Mutating a nanobody against a BadM/Rrf2 family transcriptional regulator

The target is a BadM/Rrf2 family transcriptional regulator, and the binder is a nanobody of 116 residues. All structures and outcomes described here come from computation, and none has been measured in an experiment.

Target sequence: MRITSKIDYAVRLAAELAAAYPSGDWVKADDLARAQDVPAQYVLGLVNTLKQAGLVVTHRGAGGGAKLALPPDRVPVADVIRAIDGPLASVGGTHVEDVEYRGSAVAVRDVWVGLRAAMRSVLDTVSLADVVAGELPPSVAGLIADDDAWRTRPNRRDTRPRGASSDSVTSA

Starting design: QLQLVESGGGLVQAGGSLRLSCTASGSTRLMGWFRQGPGKEREFVAYIYVRSGFTYYADSVKGRFTISRDNAKNTLYLQMNSLKSEDTAVYYCAATGRRSDDFSVWGKGTRVTVSS

Structure prediction before any mutation:
């Protein structure tokens, strides 16, 4: 899975709705766009996608807007991602447990199933309430306490001379 | 058991300022202020997420009231500026329970009266 701009925007908008949820207020699309620096035309499309997934409700008219359909502590980050992009992991549109491998590659399915389990252990565990509170579950907080988690792994094929610098994005 | 004790209420002239305090006996995720004016239902004023520091305000108080927290003292504040007669109410400190977004723990309240 890559964290696309669309996924990132959707999670940011969902977090904004979660932050407002205890107030009982409807949040207008313009306020969402401004709060998260997202173009207003993308906000309406993302809100509609979240609504179709049952994560958001909307109300028309003056004083209307969007709200989460569920309490923030019952909405995992993974549900927002699935609403936008479908399953957390697949191989060419096939569920990872259904892909067949042979010969020297027979264990590759196990690798993908393990990857999906690892992604779920983070993304299904962290709720929107955790995000807005700044209080991640202990298992996830433990992962980011490791200094190595904060370092980008170098590309093995990087042949640039020592001392050369680049402002471009590097691999995570 | 989490308990909340408010203080700082009193009589103040319109246009004046007042600072409310609420000391909590334990930890919580989300704290806030609510108020109940004479003959009115209790209404939301402001809340703060204890760890992230994110704040949210009712439209009626935006720009005039500031919610803040001293984590070392486990104390919630409401700085009320440019007070109006409509701000006259009993002010309640509130907190969420363990894993809820519902304000379920309440203080006894402190009275604020704004005179013209």
């Amino acid at each position: 899975m890559r964290i696309t701009s669309k996924i990132d925007y959707a999670v940011r908008l969902a977090a904004e709705l979660a932050a407002a949820y205890p107030s009982g207020d409807w949040v207008k699309a313009d306020d969402l766009a401004r709060a998260q620096d997202v173009p207003a035309q993308y906000v309406l499309g993302l809100v509609n996608t979240l609504k179709q997934a049952g994560l958001v409700v909307t109300h028309r008219g003056a004083g209307g807007g969007a709200k989460l359909a569920l309490p923030p502590d019952r909405v995992p980050v993974a549900d927002v991602i699935r609403a936008i992009d479908g399953p957390l992991a697949s191989v060419g549109g096939t569920h990872v447990e259904d892909v067949e491998y042979r010969g020297s590659a027979v264990a590759v399915r196990d690798v993908w199933v393990g990857l999906r389990a690892a992604m779920r252990s983070v993304l299904d565990t962290v709720s929107l309430a955790d995000v807005v509170a700044g209080e991640l579950p202990p298992s996830v907080a433990g992962l980011i306490a490791d200094d190595d988690a904060w370092r980008t792994r170098p590309n093995r094929r990087d042949t640039r001379p020592r001392g050369a610098s680049s402002d471009s994005v590097t691999s995570a | 058991q989490l308990q909340l004790v408010e203080s700082g209420g009193g009589l103040v002239q319109a246009g004046g300022s007042l600072r409310l305090s609420c000391t909590a006996s334990g930890s919580t995720r989300l704290m806030g202020w609510f108020r109940q004016g004479p003959g009115k239902e209790r209404e939301f004023v402001a809340y703060i997420y204890v760890r992230s520091g994110f704040t949210y305000y009712a439209d009626s108080v935006k720009g005039r009231f500031t919610i803040s927290r001293d984590n070392a003292k486990n104390t919630l504040y409401l700085q009320m500026n440019s007070l109006k007669s409509e701000d006259t109410a009993v002010y309640y400190c509130a907190a969420t329970g363990r894993r809820s977004d519902d304000f379920s723990v309440w203080g006894k309240g402190t009275r604020v009266t704004v005179s013209s």

Residues are numbered sequentially along each chain, without an antibody numbering scheme. The starting design sits across three stretches of the target. Binder Leu30 in CDR1, Phe44 in the framework, and Tyr47, Phe54 and Tyr56 along CDR2 cover target residues from Ala19 to Asp25. Binder Arg29, Tyr49, Arg51 and Ser52 meet a helix end and the following loop, from target Asp130 to Glu135. In CDR3, binder Asp101 rests on target Pro72. Each variant is made from and compared with the reference, the best design so far.

1. Y49D+Y56F is expected to be a much weaker binder than the starting design. In the reference, binder Tyr49 lies against target Val132 and Ala133, while binder Tyr56 touches target Ala20 and Ser23 and hydrogen-bonds to Asp25. The variant cannot be placed reliably on the target. Putting a charge on a nonpolar patch and removing a bonding hydroxyl could both contribute.

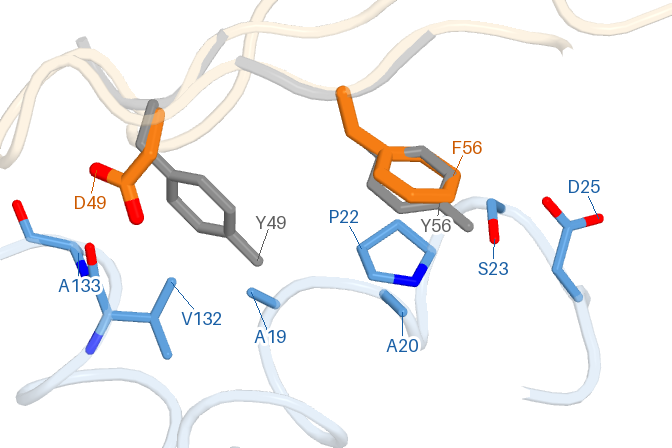
Y49D+Y56F is overlaid on the reference pose near target Asp25, Val132 and Ala133, with old side chains in gray, new ones in orange and target residues in blue. The close-ups each come from a single predicted structure, whose polar contacts are dashed; the description keeps to bonds found in a majority of the models.

2. With Y47L+S52W, predicted binding falls sharply. Binder Tyr47 normally bonds to the backbone of target Ala19 and covers Pro22 and Ser23, and binder Ser52 bonds to the backbone of target Val132 and Ala133. No dependable complex emerges. Leucine cannot make the tyrosine's hydrogen bond, and tryptophan may be too large for so close an approach to the helix end.

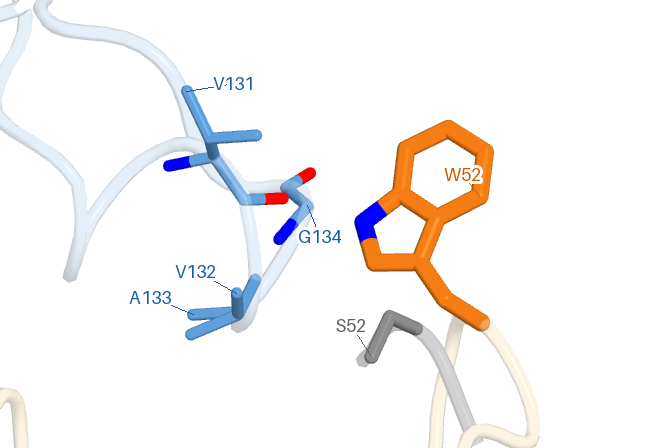
S52W is shown beside target residues Val131 to Gly134.

3. S52T+D101P is expected to be a stronger binder and becomes the reference. Binder Thr52 keeps the bond to the target Val132 backbone but gives up serine's contacts with Ala133. Binder Pro101 touches target Asp73 as well as Pro72, and binder Tyr49 now reaches target Ala19. Removing a negative charge near Asp73 and stiffening CDR3 may help, although the two mutations are not tested separately.

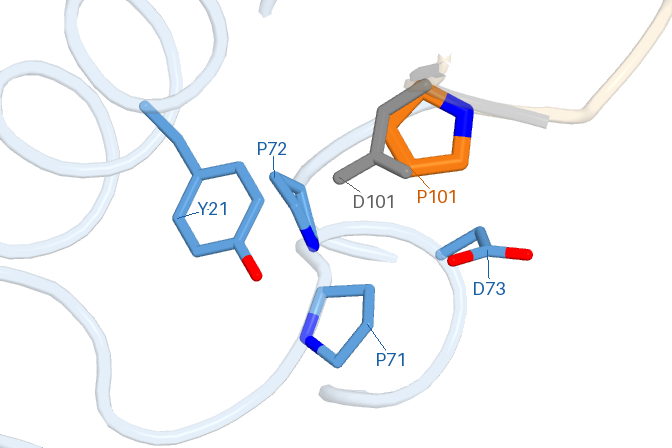
D101P is shown with target Tyr21, Pro71, Pro72 and Asp73.

4. R99Y+S100H gives a weaker predicted binder. In the new reference, binder Arg99 forms a salt bridge with target Asp130, whereas tyrosine only grazes target Asp73. Binder Ser100 also brushes that aspartate, but histidine finds no lasting partner. The lost charge pair is a plausible cause.

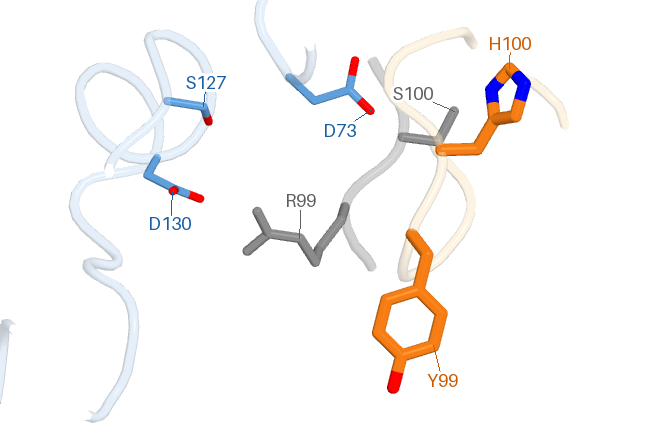
R99Y+S100H is shown with target Asp73, Ser127 and Asp130.

5. A stronger binder is expected from F54Y+G97D, and both mutations are carried forward. Binder Tyr54 keeps the ring against target Ala19 and adds packing and a hydrogen bond with Glu16, whose carboxylate suits a hydroxyl donor. Binder position 97 has no consistent contact before or after. The new bond is the visible explanation, but an indirect effect of Asp97 remains possible.

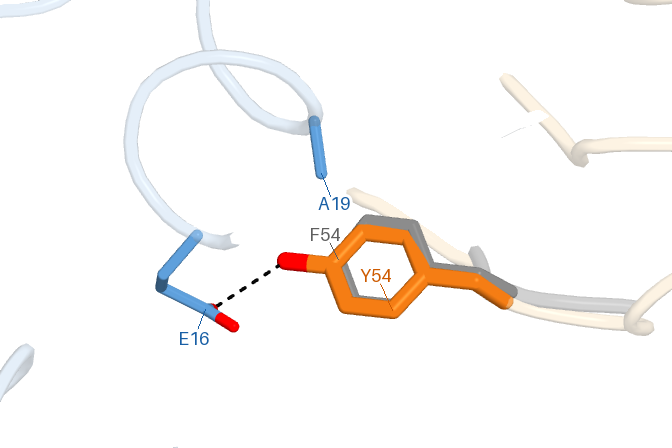
F54Y is shown beside target Glu16 and Ala19.

6. Y54F+Y56F is expected to bind more weakly. Removing the two hydroxyls removes the hydrogen bonds to target Glu16 and Asp25. Binder Phe54 is left skimming target Val132, and binder Phe56 settles on target Ala19 and Ala20. Binder Tyr49 gains a bond to the target backbone, but bare rings seem a poorer match for this acidic edge.

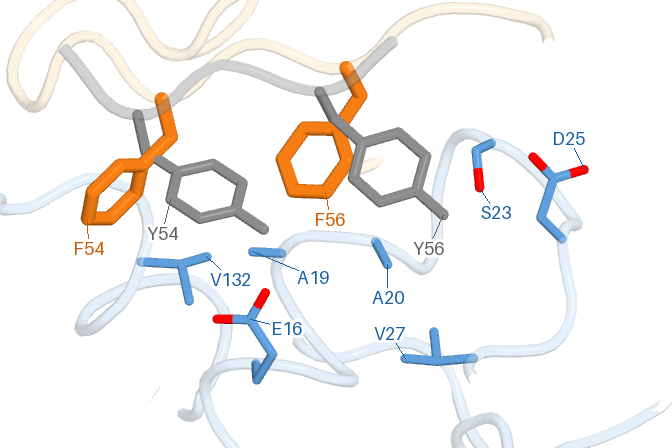
Y54F+Y56F is shown with target Glu16, Ala19, Ala20, Asp25 and Val132.

7. R29K+Y47K is expected to be a far weaker binder. In the reference, binder Arg29 forms salt bridges with target Asp130 and Glu135, and binder Tyr47 bonds to the backbone of target Ala19 and Ala20. The variant has no trustworthy binding arrangement. Lysine keeps arginine's charge without its broad bonding group, and at position 47 it replaces a packed ring with a charge that is probably hard to accommodate.

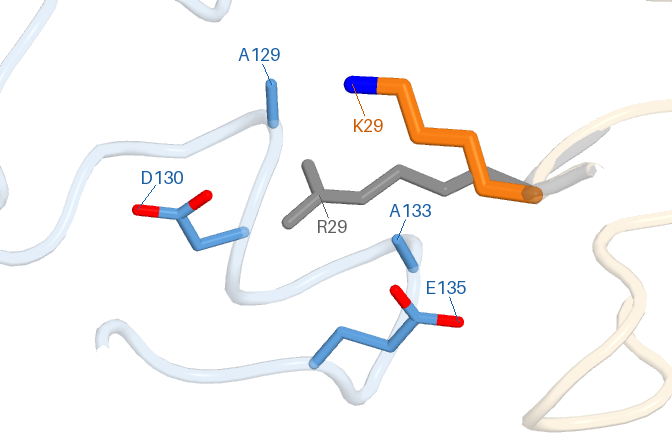
R29K is overlaid on the reference pose near target Asp130, Ala133 and Glu135.

8. For R51L+R99L, the prediction is a much weaker binder. Binder Leu51 still touches target Glu135 but loses arginine's bond to the Gly134 backbone. Binder Leu99 loses the salt bridge to target Asp130 and gains nothing in its place. Packing also lapses between binder Tyr56 and target Asp25, and between binder Pro101 and target Pro72. Taking two positive charges away from an acidic surface likely loosens the wider fit.

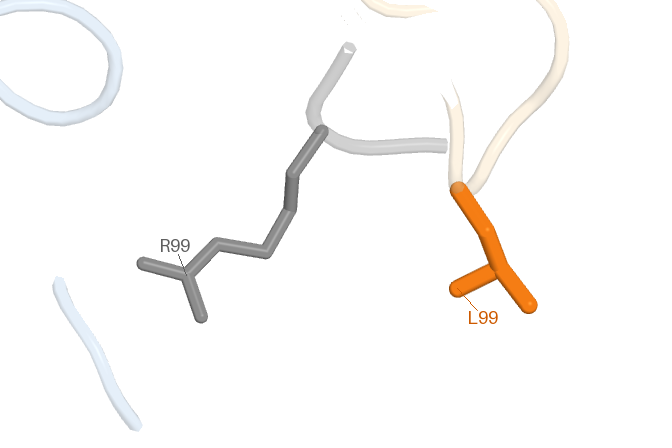
R99L is shown with the earlier binder overlaid on the new pose and no target residue near enough to draw.

9. Y47I+Y49M brings a large drop in expected binding. The two binder tyrosines together cover target Ala19, Pro22, Ser23, Val132 and Ala133, and without them the nanobody's position is uncertain. Both replacements are hydrophobic, which suggests that this surface also needs the flat shape of a ring or its hydrogen bonding.

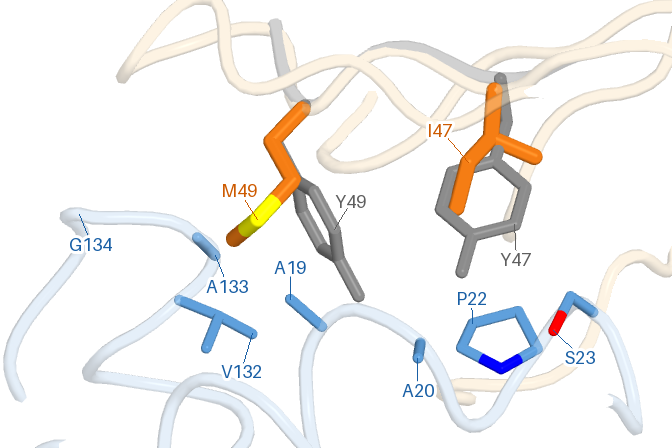
Y47I+Y49M is overlaid on the reference pose near target Ala19, Pro22, Val132 and Ala133.

10. L30Y+T52N is expected to bind far more weakly. Binder Leu30 rests on target Pro22 in the reference, and binder Thr52 bonds to the target Val132 backbone. The variant yields no reliable structure of the complex, so its contacts cannot be read. One possibility is that tyrosine crowds the space beside the proline.

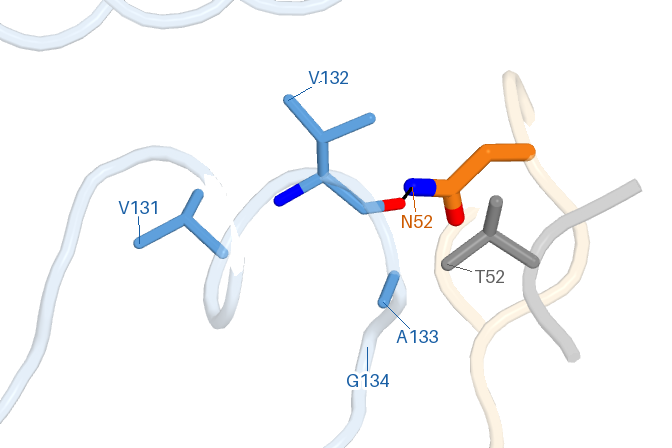
T52N is shown beside target residues Val131 to Gly134.

11. A much weaker binder is also predicted for Y47W+Y49L. The original tyrosines span target Ala19 to Ser23 and the helix end at Val132, but their replacements give no convincing placement. Tryptophan may be too bulky at binder position 47, leucine may cover too little at position 49, or both.

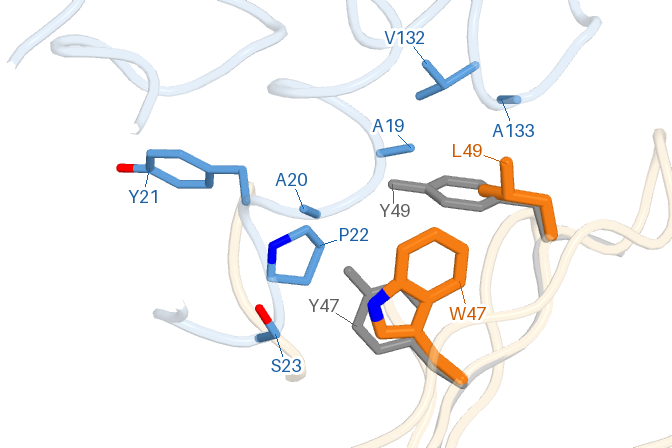
Y47W+Y49L is overlaid on the reference pose near target Ala19, Pro22, Ser23 and Val132.

12. T52N+Y54F is expected to be a much weaker binder. Binder Asn52 preserves the bond to the target Val132 backbone. Binder Phe54, however, no longer holds target Glu16 or Ala19, and binder Tyr56 loses target Asp25. The visible losses cluster around the missing hydroxyl, suggesting that Tyr54 also helps seat its neighbor.

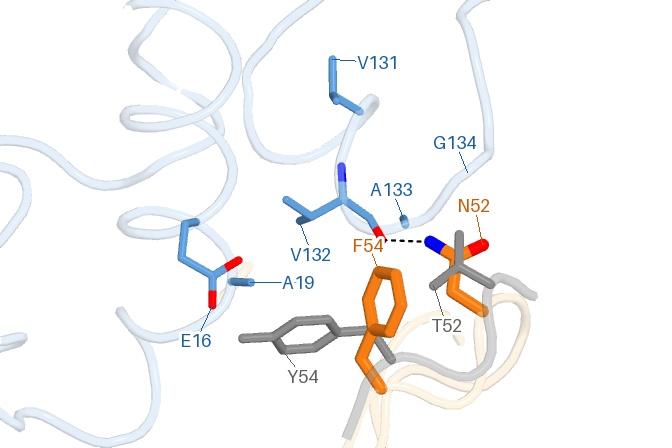
T52N+Y54F is shown with target Glu16, Ala19 and Val132.

13. Y47F+Y54I weakens predicted binding. Binder Phe47 still covers target Pro22 and Ser23, though without tyrosine's bonds to the backbone, while binder Ile54 makes no stable contact. Binder Tyr56 switches its hydrogen bond from target Asp25 to Glu16. One tyrosine apparently cannot do the work that two did at these carboxylates.

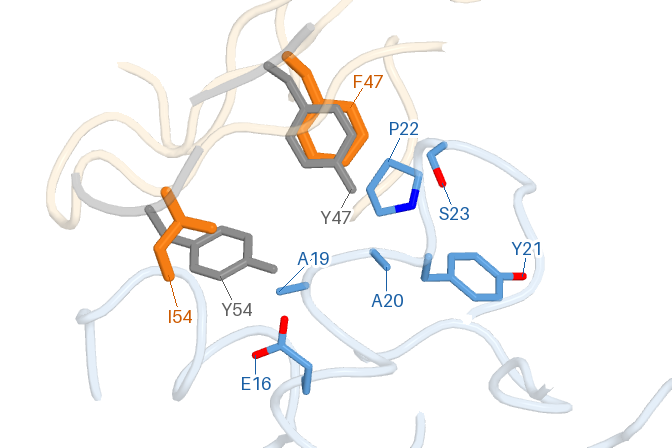
Y47F+Y54I is shown with target Glu16 and residues Ala19 to Ser23.

14. T52N+S104D is expected to bind about as well as the reference, which stays in place. Binder Asn52 again bonds to target Val132, and binder position 104 has no steady partner in either form. Binder Arg99 gains a bond to the target Thr125 backbone, while binder Arg29 loses one to target Glu135 and packing on target Ala19 thins. Asparagine thus seems tolerable, pointing toward L30Y and Y54F as the main liabilities in variants 10 and 12.

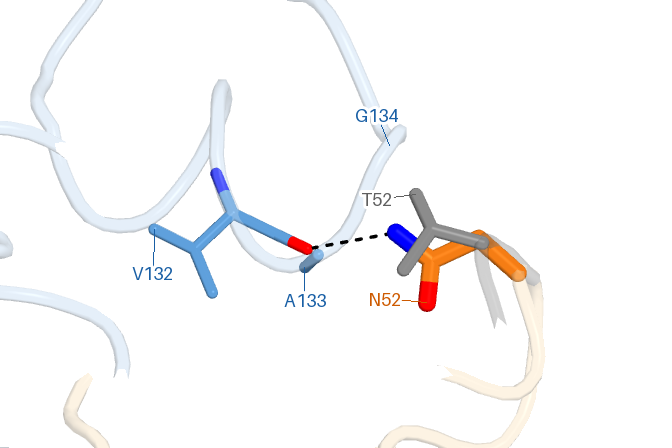
T52N is shown with target Val132, Ala133 and Gly134.

15. S100N+S104D is expected to be a stronger binder and takes over as the reference. Binder Asn100 packs against target Asp73, which serine only brushed. Binder Arg99 also reaches that aspartate and the target Thr125 backbone, and binder Thr52 gains target Ala133, while a few contacts lapse elsewhere. Binder Asp104 still has no steady contact. Comparison with variant 14 suggests that Asn100 helps, though neither mutation is tested alone.

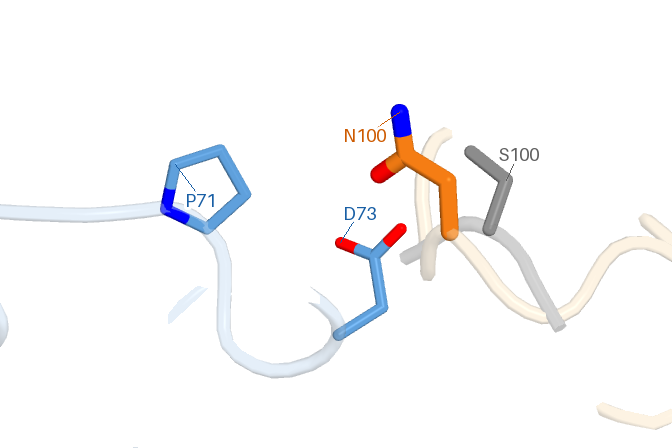
S100N is shown beside target Pro71 and Asp73.

16. N100S+P101D, which restores two starting residues, is expected to give a weaker binder. Binder Ser100 hardly reaches target Asp73, and binder Asp101 leaves target Pro72 for glancing contacts with Pro22 and Ala129. Binder Arg99 loses target Asp73 and Thr125. The asparagine and proline together appear to hold CDR3 against this patch.

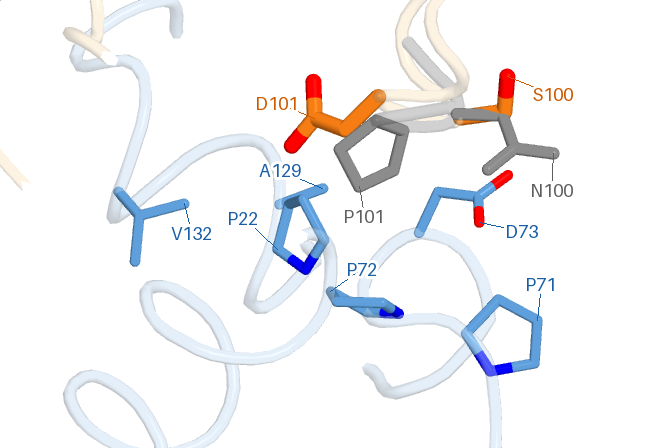
N100S+P101D is shown with target Pro22, Pro72, Asp73 and Ala129.

17. With R29H+R51F, a far weaker binder is expected. In the reference, binder Arg29 pairs with target Asp130, binder Arg51 bonds to the target Gly134 backbone, and both touch target Glu135. The variant cannot be positioned with confidence. Its rings probably lack the reach and positive charge that suit this acidic stretch.

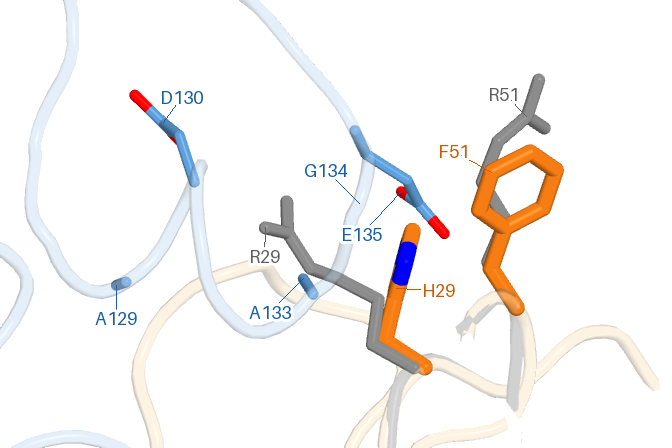
R29H+R51F is overlaid on the reference pose near target Asp130, Gly134 and Glu135.

18. Y47F+R99K leaves expected binding essentially unchanged and is not carried forward. Binder Phe47 loses the bonds to target Ala19 and Ala20 but packs against both, and binder Tyr49 picks up the bond to Ala19. Binder Lys99 keeps the salt bridge to target Asp130 while shifting toward Ala133 and Glu135. Binder Arg29 loses its own bridge and Thr52 its hydrogen bond, but binder Asn100 gains a bond to the target Asp73 backbone. With ring and charge preserved, gains and losses seem to balance.

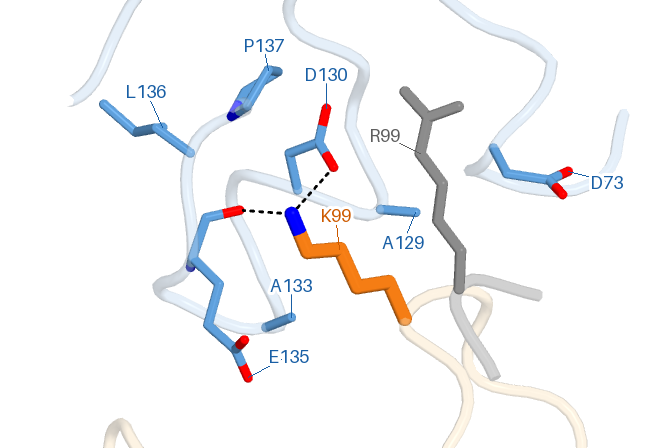
R99K is shown with target Asp73, Asp130, Ala133 and Glu135.

The best design overall is variant 15, which carries S52T+F54Y+G97D+S100N+D101P+S104D. It is expected to be a much stronger binder than the starting design, and its interface is predicted with confidence.

Final design: QLQLVESGGGLVQAGGSLRLSCTASGSTRLMGWFRQGPGKEREFVAYIYVRTGYTYYADSVKGRFTISRDNAKNTLYLQMNSLKSEDTAVYYCAATDRRNPDFDVWGKGTRVTVSS

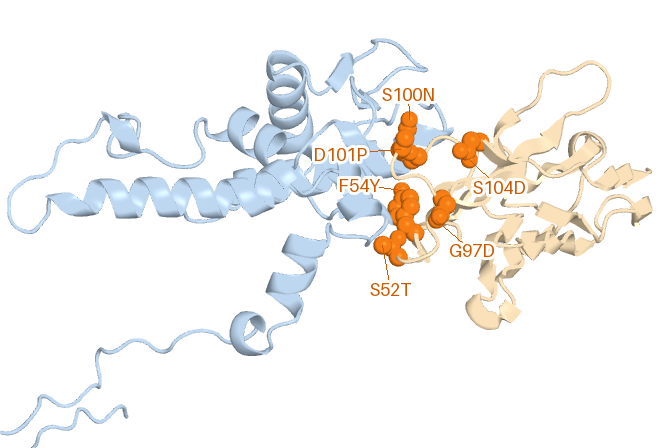
The whole final complex is shown with the target in pale blue, the binder in pale orange and side chains that differ from the start as orange spheres.

Against this target, the predictions favor an aromatic center bordered by hydrogen-bond donors and positive charges. Binder Tyr47 and Tyr49 cover the small side chains around target Ala19, Pro22 and Ala133, flanked by binder Leu30 and Phe44. Phenylalanine appears acceptable at position 47. At binder positions 54 and 56, tyrosine is favored, with hydroxyls that reach target Glu16 and Asp25.

The acidic target stretch from Asp130 to Glu135 is best matched by arginines at binder positions 29, 51 and 99, with lysine a possible substitute at 99. A small polar residue at binder position 52 suits the exposed backbone at the helix end, and binder Asn100 and Pro101 suit target Asp73 and Pro72. Binder Asp97 and Asp104 have no evident contact role. The predictions disfavor designs that strip these positive charges, remove the hydroxyls facing the carboxylates, replace the central rings with aliphatic or charged side chains, or add bulk at positions 30, 47 or 52. Because every variant changes two residues, each preference for a single position remains an inference.